# Designing a nanobody against an NTF2-related export protein

Our target is an NTF2-related export protein from Malacalcyonacea.

Target sequence: MASKQESRKLLAEQASQSGEEFIQLYYDTFDKRRHVVSKLYSDASSLVWNGHHIKGSDKLNEFFVSLPTTVHNIYSMDCQPVSERAVPGSTTIAVFVGGTVEYEDNKPKIFSQNFVLTAEGKVWKVVSDCFRITT

Starting nanobody, numbered sequentially along the chain: QVQLVESGGGLVQPGRSLRLSCAASGYTFIIQYMAWYRQAPGKQRELVASIILGEYPYYADSVKGRFTISRDNGKNTVYLQMNSLKPEDTAVYYCNVGYGYYWGQGTQVTVSS

The two are predicted to dock like this:
């Protein structure tokens, strides 16, 4: 009982720490190495961008490189492991990000972004992404 | 409890080679960003090379064509192969992972005759 519960807590903490590091890499890559960011996504991933659906890593790359230069500033980030009951046999985390994004010389806009990450061979990949400008 | 262990530094003559390695432990998952920085006496720490996903390297202009960054497949160990070393490459070399979160203690590289 206690050993199993403690093991689950340790896994959750390790997954959350790794997820936070992934998200820092994600936004730096997005801002500075835009052509690489789609490689952080699973081949079967999907994005909802301000209500618009984009599927597949080739389409994601085309979309991302079409966007203006960005600067993201992260104000909040919550990483939560997804229960094995919900995604059996998978290491999956949900990440909730709040912050600002600045497009070129425009004033910063408030955004929210939700990720579902899964470990593919112990490498984190985005499988679902929902982004929205909230201001 | 992430720990970084750097090795491979030393004193070498100009034109020779060294291979630095950095092993990261305390990670459950593969680290997707790994980098080498260096700091010469009296100078600020500077990025030398980085690699994303083991496949997307970046190099500072001063080392392009001479240095190669790589990672062991499936491991959290990053390497810096330093060829054609010059006196201006003399510095303490630091391993960096987690995009600035974790730093090694540094390994000294000295290139002199």
């Amino acid at each position: 009982m206690a050993s199993k519960q403690e093991s689950r807590k340790l896994l959750a903490e390790q997954a959350s720490q790794s997820g936070e590091e992934f998200i820092q890499l994600y936004y730096d890559t997005f801002d500075k190495r835009r052509h690489v960011v789609s490689k952080l996504y699973s081949d079967a991933s999907s994005l909802v961008w301000n209500g618009h659906h984009i599927k597949g890593s080739d389409k994601l790359n085309e979309f991302f490189v079409s966007l203006p230069t960005t600067v993201h500033n992260i104000y909040s980030m919550d990483c939560q492991p997804v229960s094995e009951r919900a995604v059996p046999g998978s290491t999956t985390i949900a990440v909730f990000v709040g912050g600002t994004v600045e497009y070129e010389d425009n004033k910063p806009k408030i955004f929210s972004q939700n990720f579902v990450l899964t470990a593919e061979g112990k490498v984190w990949k985005v499988v679902s992404d929902c982004f929205r400008i909230t201001t | 409890q992430v720990q970084l262990v750097e090795s491979g530094g030393g004193l070498v003559q100009p034109g020779r080679s060294l291979r630095l390695s950095c092993a990261a432990s305390g990670y459950t998952f593969i680290i997707q960003y790994m980098a080498w920085y260096r700091q010469a006496p009296g100078k600020q720490r500077e990025l030398v090379a980085s690699i994303i996903l083991g496949e997307y390297p970046y190099y500072a202009d001063s080392v392009k064509g001479r240095f190669t960054i790589s990672r062991d497949n499936g491991k959290n160990t990053v390497y810096l192969q330093m060829n054609s070393l010059k006196p201006e490459d003399t510095a303490v070399y630091y391993c960096n992972v987690g995009y600035g979160y974790y730093w090694g203690q540094g390994t000294q590289v000295t290139v002199s005759s």

All the structures and binding effects here are calculated predictions that experiments would have to confirm.

## 1. F29L

We begin with F29L in the binder's CDR1, and it ranks higher than the starting design. The phenylalanine rests against the target's A15, S18, T91 and W124, whereas leucine only grazes target K122. Those sparser contacts don't explain the improvement. We carry L29 forward in the best design so far.

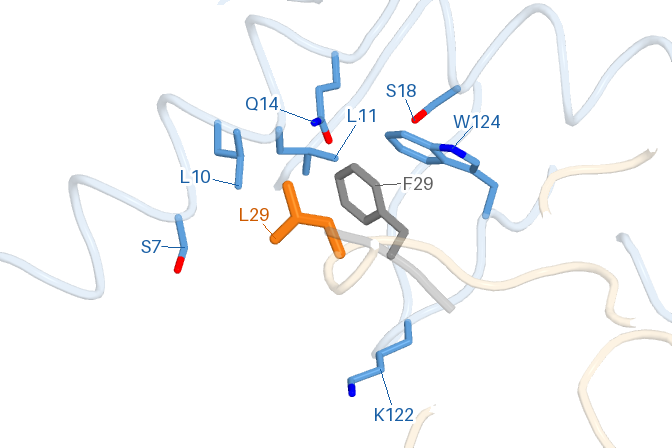
F29L near target Q14, S18, K122 and W124, with the old side chain in gray, the new one in orange and target residues in blue. Here and below, any dashes link polar atoms that lie close in one sampled model; the discussion ignores those that don't recur across predictions.

## 2. I30D

Next door, I30D leaves the ranking essentially unchanged. Isoleucine lies against target K122, V123 and W124. Aspartate touches only K122, with a hydrogen bond between their backbones.

Around it, binder L29 gains contact with target K122 and W124, and binder S50 bonds to target R33. But binder I31 and Q32 lose their hydrogen bonds to the target backbone, and binder Y33 leaves target L25. These changes may roughly cancel, and we keep I30.

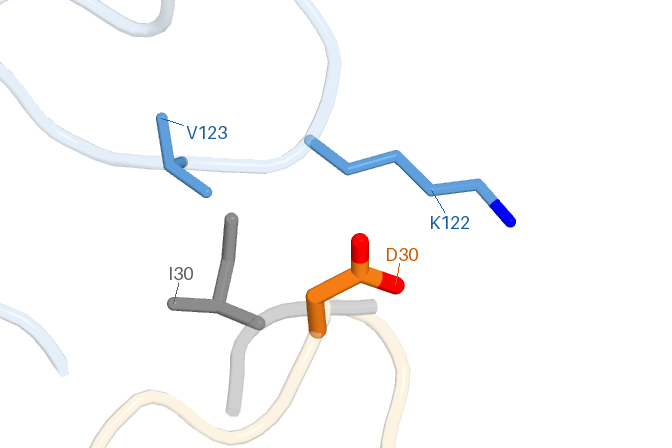
I30D beside target K122 and V123, with the old binder superimposed on the new pose.

## 3. Y56E

In CDR2, Y56E brings a large predicted loss. The tyrosine lies against target V36 and K39, while its backbone hydrogen-bonds to target R33. You might expect glutamate to suit those basic neighbors, yet the variant cannot be placed reliably on the target. A plausible reading is that the ring's fit matters more than charge here.

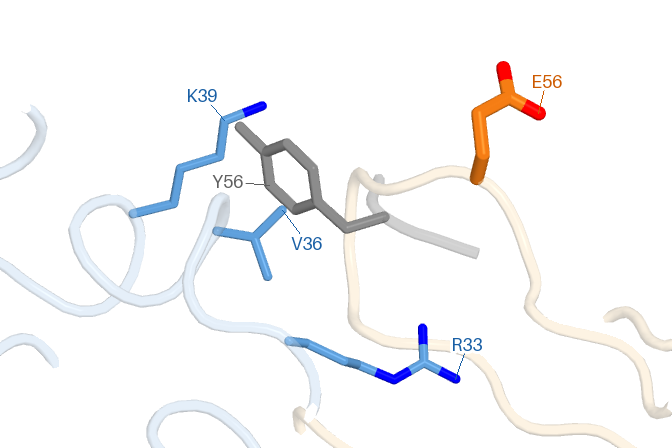
Y56E with target R33, V36 and K39.

## 4. Y102W

Y102W, in CDR3, ranks lower than the best design so far. Tyrosine only brushes target Q17 and E21. Tryptophan settles against Q17, and binder Y27 picks up contact with target Q14. So we see more contact and a poorer result, with no clear cause. Y102 stays.

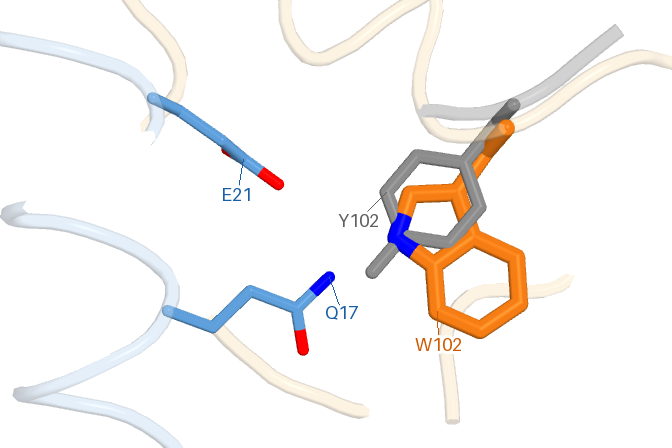
Y102W next to target Q17 and E21.

## 5. P57D

Back in CDR2, P57D is computed to be unfavorable. The proline's backbone accepts a hydrogen bond from target R33, and with aspartate the binding pose becomes uncertain. Proline restricts backbone motion, so it may hold this segment in the shape that meets the arginine. Offering an opposite charge doesn't appear to compensate.

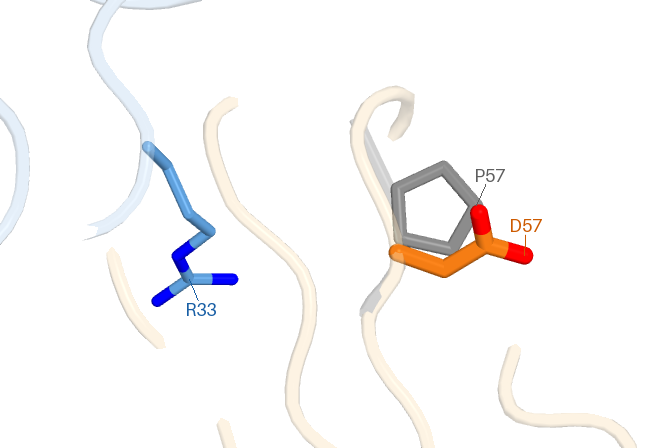
P57D and target R33.

## 6. Y99N

With Y99N in CDR3, we get a predicted loss. Tyrosine stretches across Q24, L25 and D28 on a target helix and hydrogen-bonds to D28. The shorter asparagine still touches L25 and bonds to the backbone of Q24, but it gives up D28.

CDR1 contacts shift too, with gains for binder Y27, T28 and L29 and losses for I30, I31 and Q32. Tyrosine's combination of broad surface and polar tip probably suits this helix better, and we retain it.

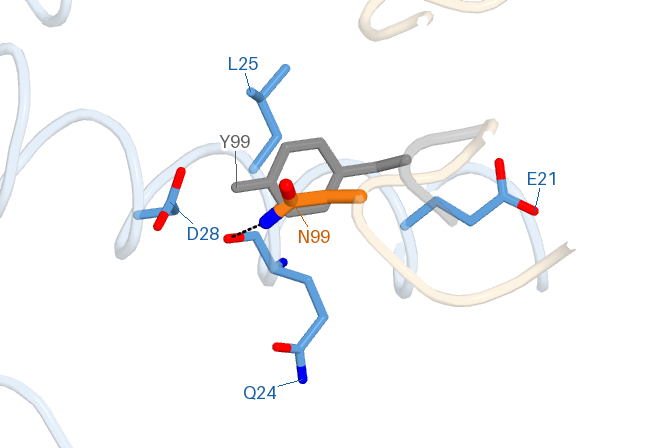
Y99N among target E21, Q24, L25 and D28.

## 7. G98V

One position earlier, G98V ranks far lower. Glycine makes only glancing contact with target E21, and the valine variant has no dependable pose. There may be no room for a branched side chain, or CDR3 may need a backbone shape that glycine allows. A residue can evidently matter while touching very little.

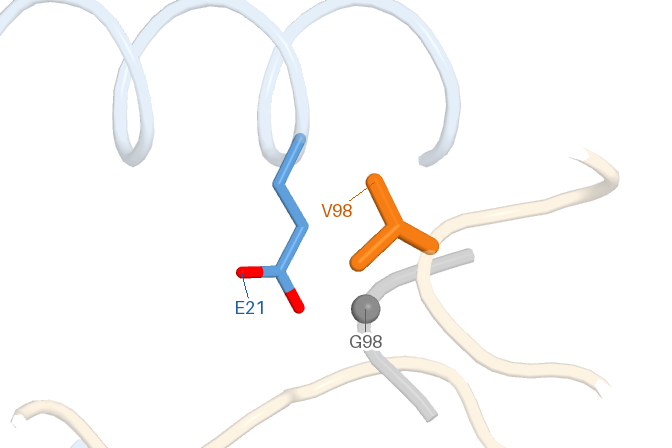
G98V near target E21.

## 8. L53F

The CDR2 mutation L53F is computed to be strongly unfavorable. Leucine nestles against target L40, V123 and K39, whose long side chain also offers nonpolar surface. With phenylalanine, no convincing arrangement of the complex emerges. Both residues are hydrophobic, which suggests that this site selects for leucine's particular shape.

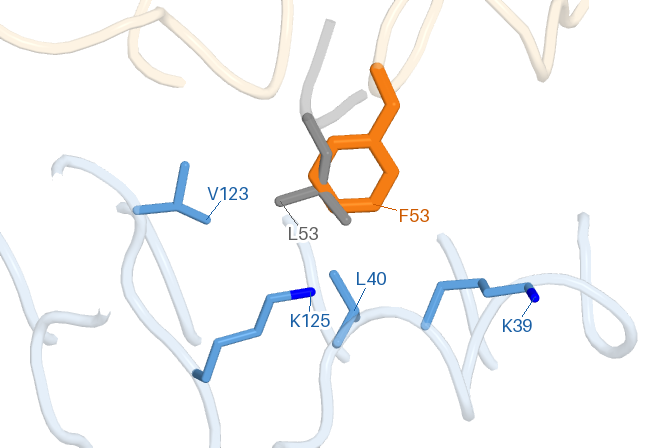
L53F with target K39, L40, V123 and K125.

## 9. Y56R

Now we put a positive charge at binder position 56, and Y56R produces a large predicted loss. In place of tyrosine's contacts with target R33, V36 and K39, we have a complex that cannot be modelled with confidence. Repulsion from R33 and K39 could contribute, but glutamate fared badly too. The likelier shared problem is losing the tyrosine's packing.

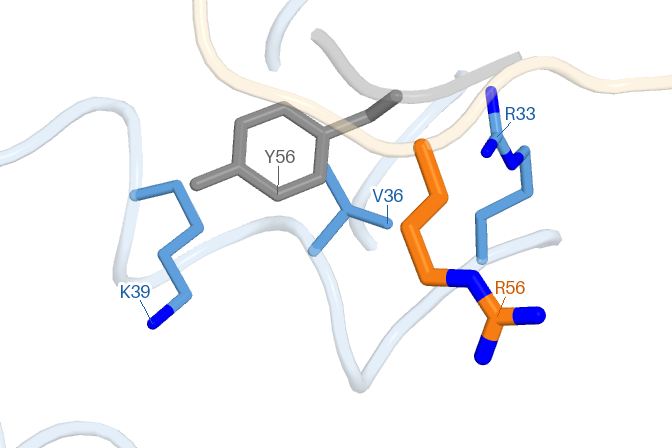
Y56R near target R33, V36 and K39, with the variant superimposed on the earlier design's pose.

## 10. I52G

I52G, also in CDR2, ranks much lower than the best design so far. Isoleucine sits against target L25, and without that side chain the pose is no longer well defined. Glycine removes hydrophobic surface and may also loosen the loop, and either could account for the result.

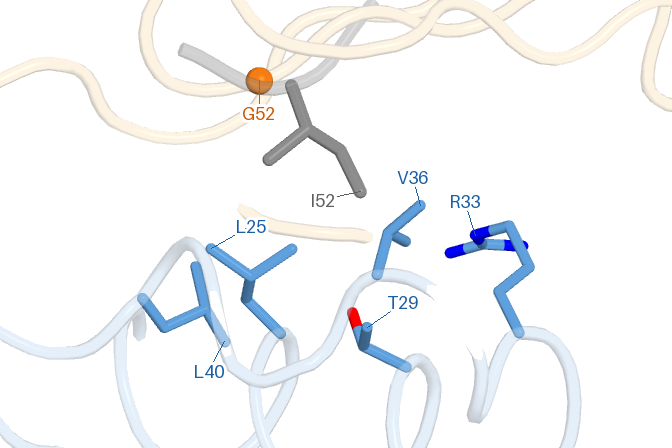
I52G with target L25, T29, R33, V36 and L40.

## 11. Y101D

For Y101D in CDR3, the prediction is a loss. Tyrosine leans on target Q17 and E21 and hydrogen-bonds to E20, while aspartate just skims target Q24. Binder I31 also loses its backbone bond to target K122. A short, negative side chain seems poorly suited to a patch of glutamates, so Y101 remains.

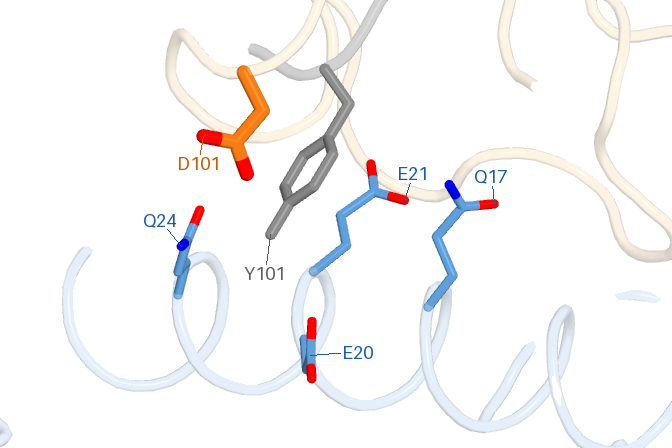
Y101D beside target Q17, E20, E21 and Q24.

## 12. I31D/Y101R

Here we combine mutations in CDR1 and CDR3, I31D/Y101R, for a large predicted gain. Arginine preserves the packing on target Q17 and E21 and forms salt bridges with E20 and E21. Aspartate keeps isoleucine's backbone hydrogen bond to target K122 and adds packing against that lysine. Nearby, binder L29 now rests on target K122, V123 and W124, while binder I30 withdraws from V123 and W124.

Each new charge sits by an opposite one, which plausibly helps. But neither mutation is tested alone, so we can't divide the credit. Both go into the best design so far.

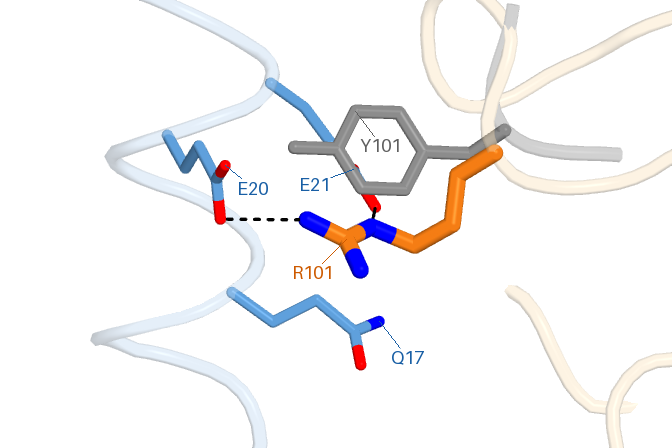
The Y101R mutation with target Q17, E20 and E21.

## 13. L53M/Y56W

The CDR2 pair L53M/Y56W is computed to be highly unfavorable. Methionine retains leucine's contact with target V123 but loses K39 and L40. Tryptophan reproduces tyrosine's contacts with target R33, V36 and K39. Elsewhere, binder I52 parts from target V36, and binder D31 loses its backbone bond to target K122.

The thinner packing at position 53 is a suspect, but the bulkier tryptophan could also be disturbing the fit. We adopt neither mutation.

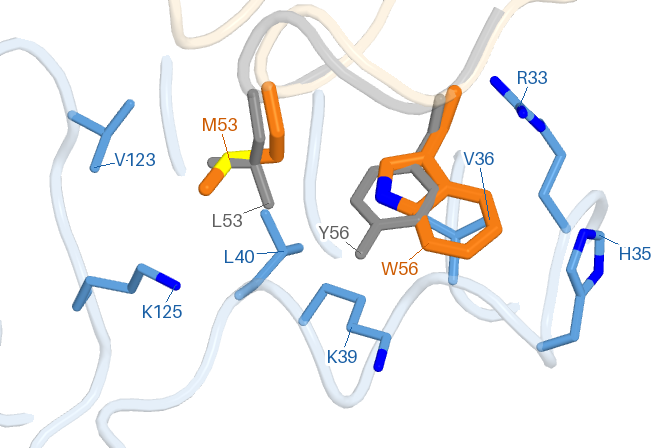
L53M/Y56W with target R33, V36, K39, L40 and V123.

## 14. I52L

I52L, a swap between isomers, ranks lower. Both side chains touch target L25 and V36, so the contacts alone don't tell us why. Taken with the glycine variant, it suggests that isoleucine's branching close to the backbone helps the fit or steadies CDR2. We keep I52.

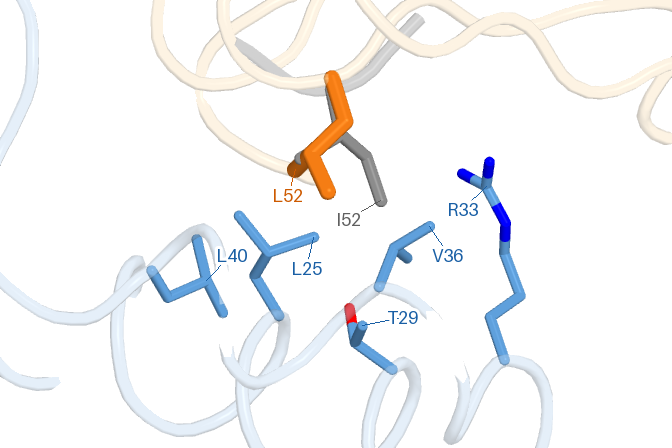
I52L among target L25, T29, R33, V36 and L40.

## 15. L29F

L29F restores the original CDR1 residue, and it gives a predicted gain. Phenylalanine keeps leucine's contacts with target K122, V123 and W124 and extends to A119.

Recall that the opposite mutation also ranked higher. In the starting design, however, the ring faced target A15, S18 and T91 along with W124. With D31 and R101 present, it occupies a different patch, where its larger surface probably helps. We keep F29.

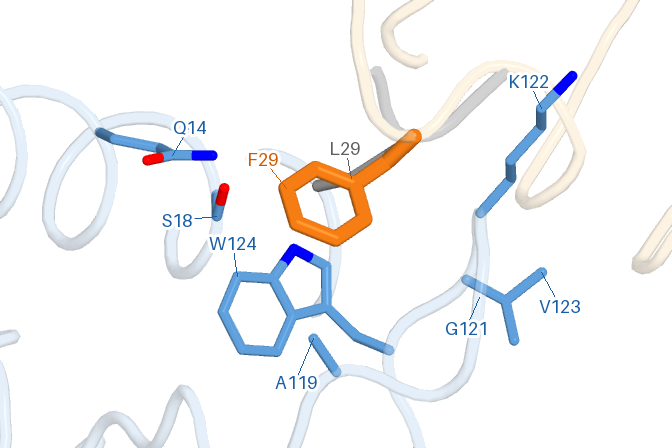
L29F with target A119, K122, V123 and W124.

## What this target wants from a binder

The best design overall differs from the start only by I31D/Y101R. It ranks far higher, and its interface is predicted with confidence.

Final sequence: QVQLVESGGGLVQPGRSLRLSCAASGYTFIDQYMAWYRQAPGKQRELVASIILGEYPYYADSVKGRFTISRDNGKNTVYLQMNSLKPEDTAVYYCNVGYGRYWGQGTQVTVSS

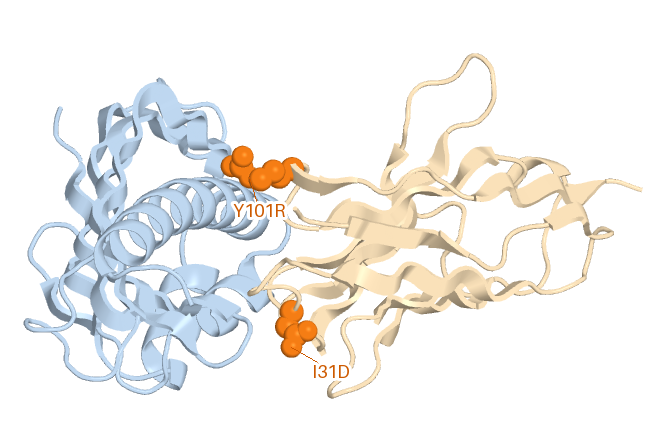
The final complex, with the target in pale blue, the binder in pale orange and side chains that differ from the start as orange spheres.

In CDR2, the predictions favor closely fitted side chains: binder I52 on target L25 and V36, L53 on target K39, L40 and V123, and Y56 on target V36 and K39. The backbones of binder Y56 and P57 meet target R33.

In CDR3, they favor glycine at 98, tyrosine at 99 reaching target D28, and tyrosine over tryptophan at 102. The preferred charges, tested only together, are binder R101 by target E20 and E21 and binder D31 by target K122.

CDR1 covers the target's A119 to W124 stretch, with binder D31 and Q32 bonding to its backbone. Position 29 takes a hydrophobic residue, preferably phenylalanine once D31 and R101 are in place.

The predictions argue against charges at binder positions 56 and 57, aspartate at 101, added bulk at 98, a shorter residue at 99, and even conservative-looking swaps at 52 and 53. They favor matching the target's charges while leaving that close packing intact.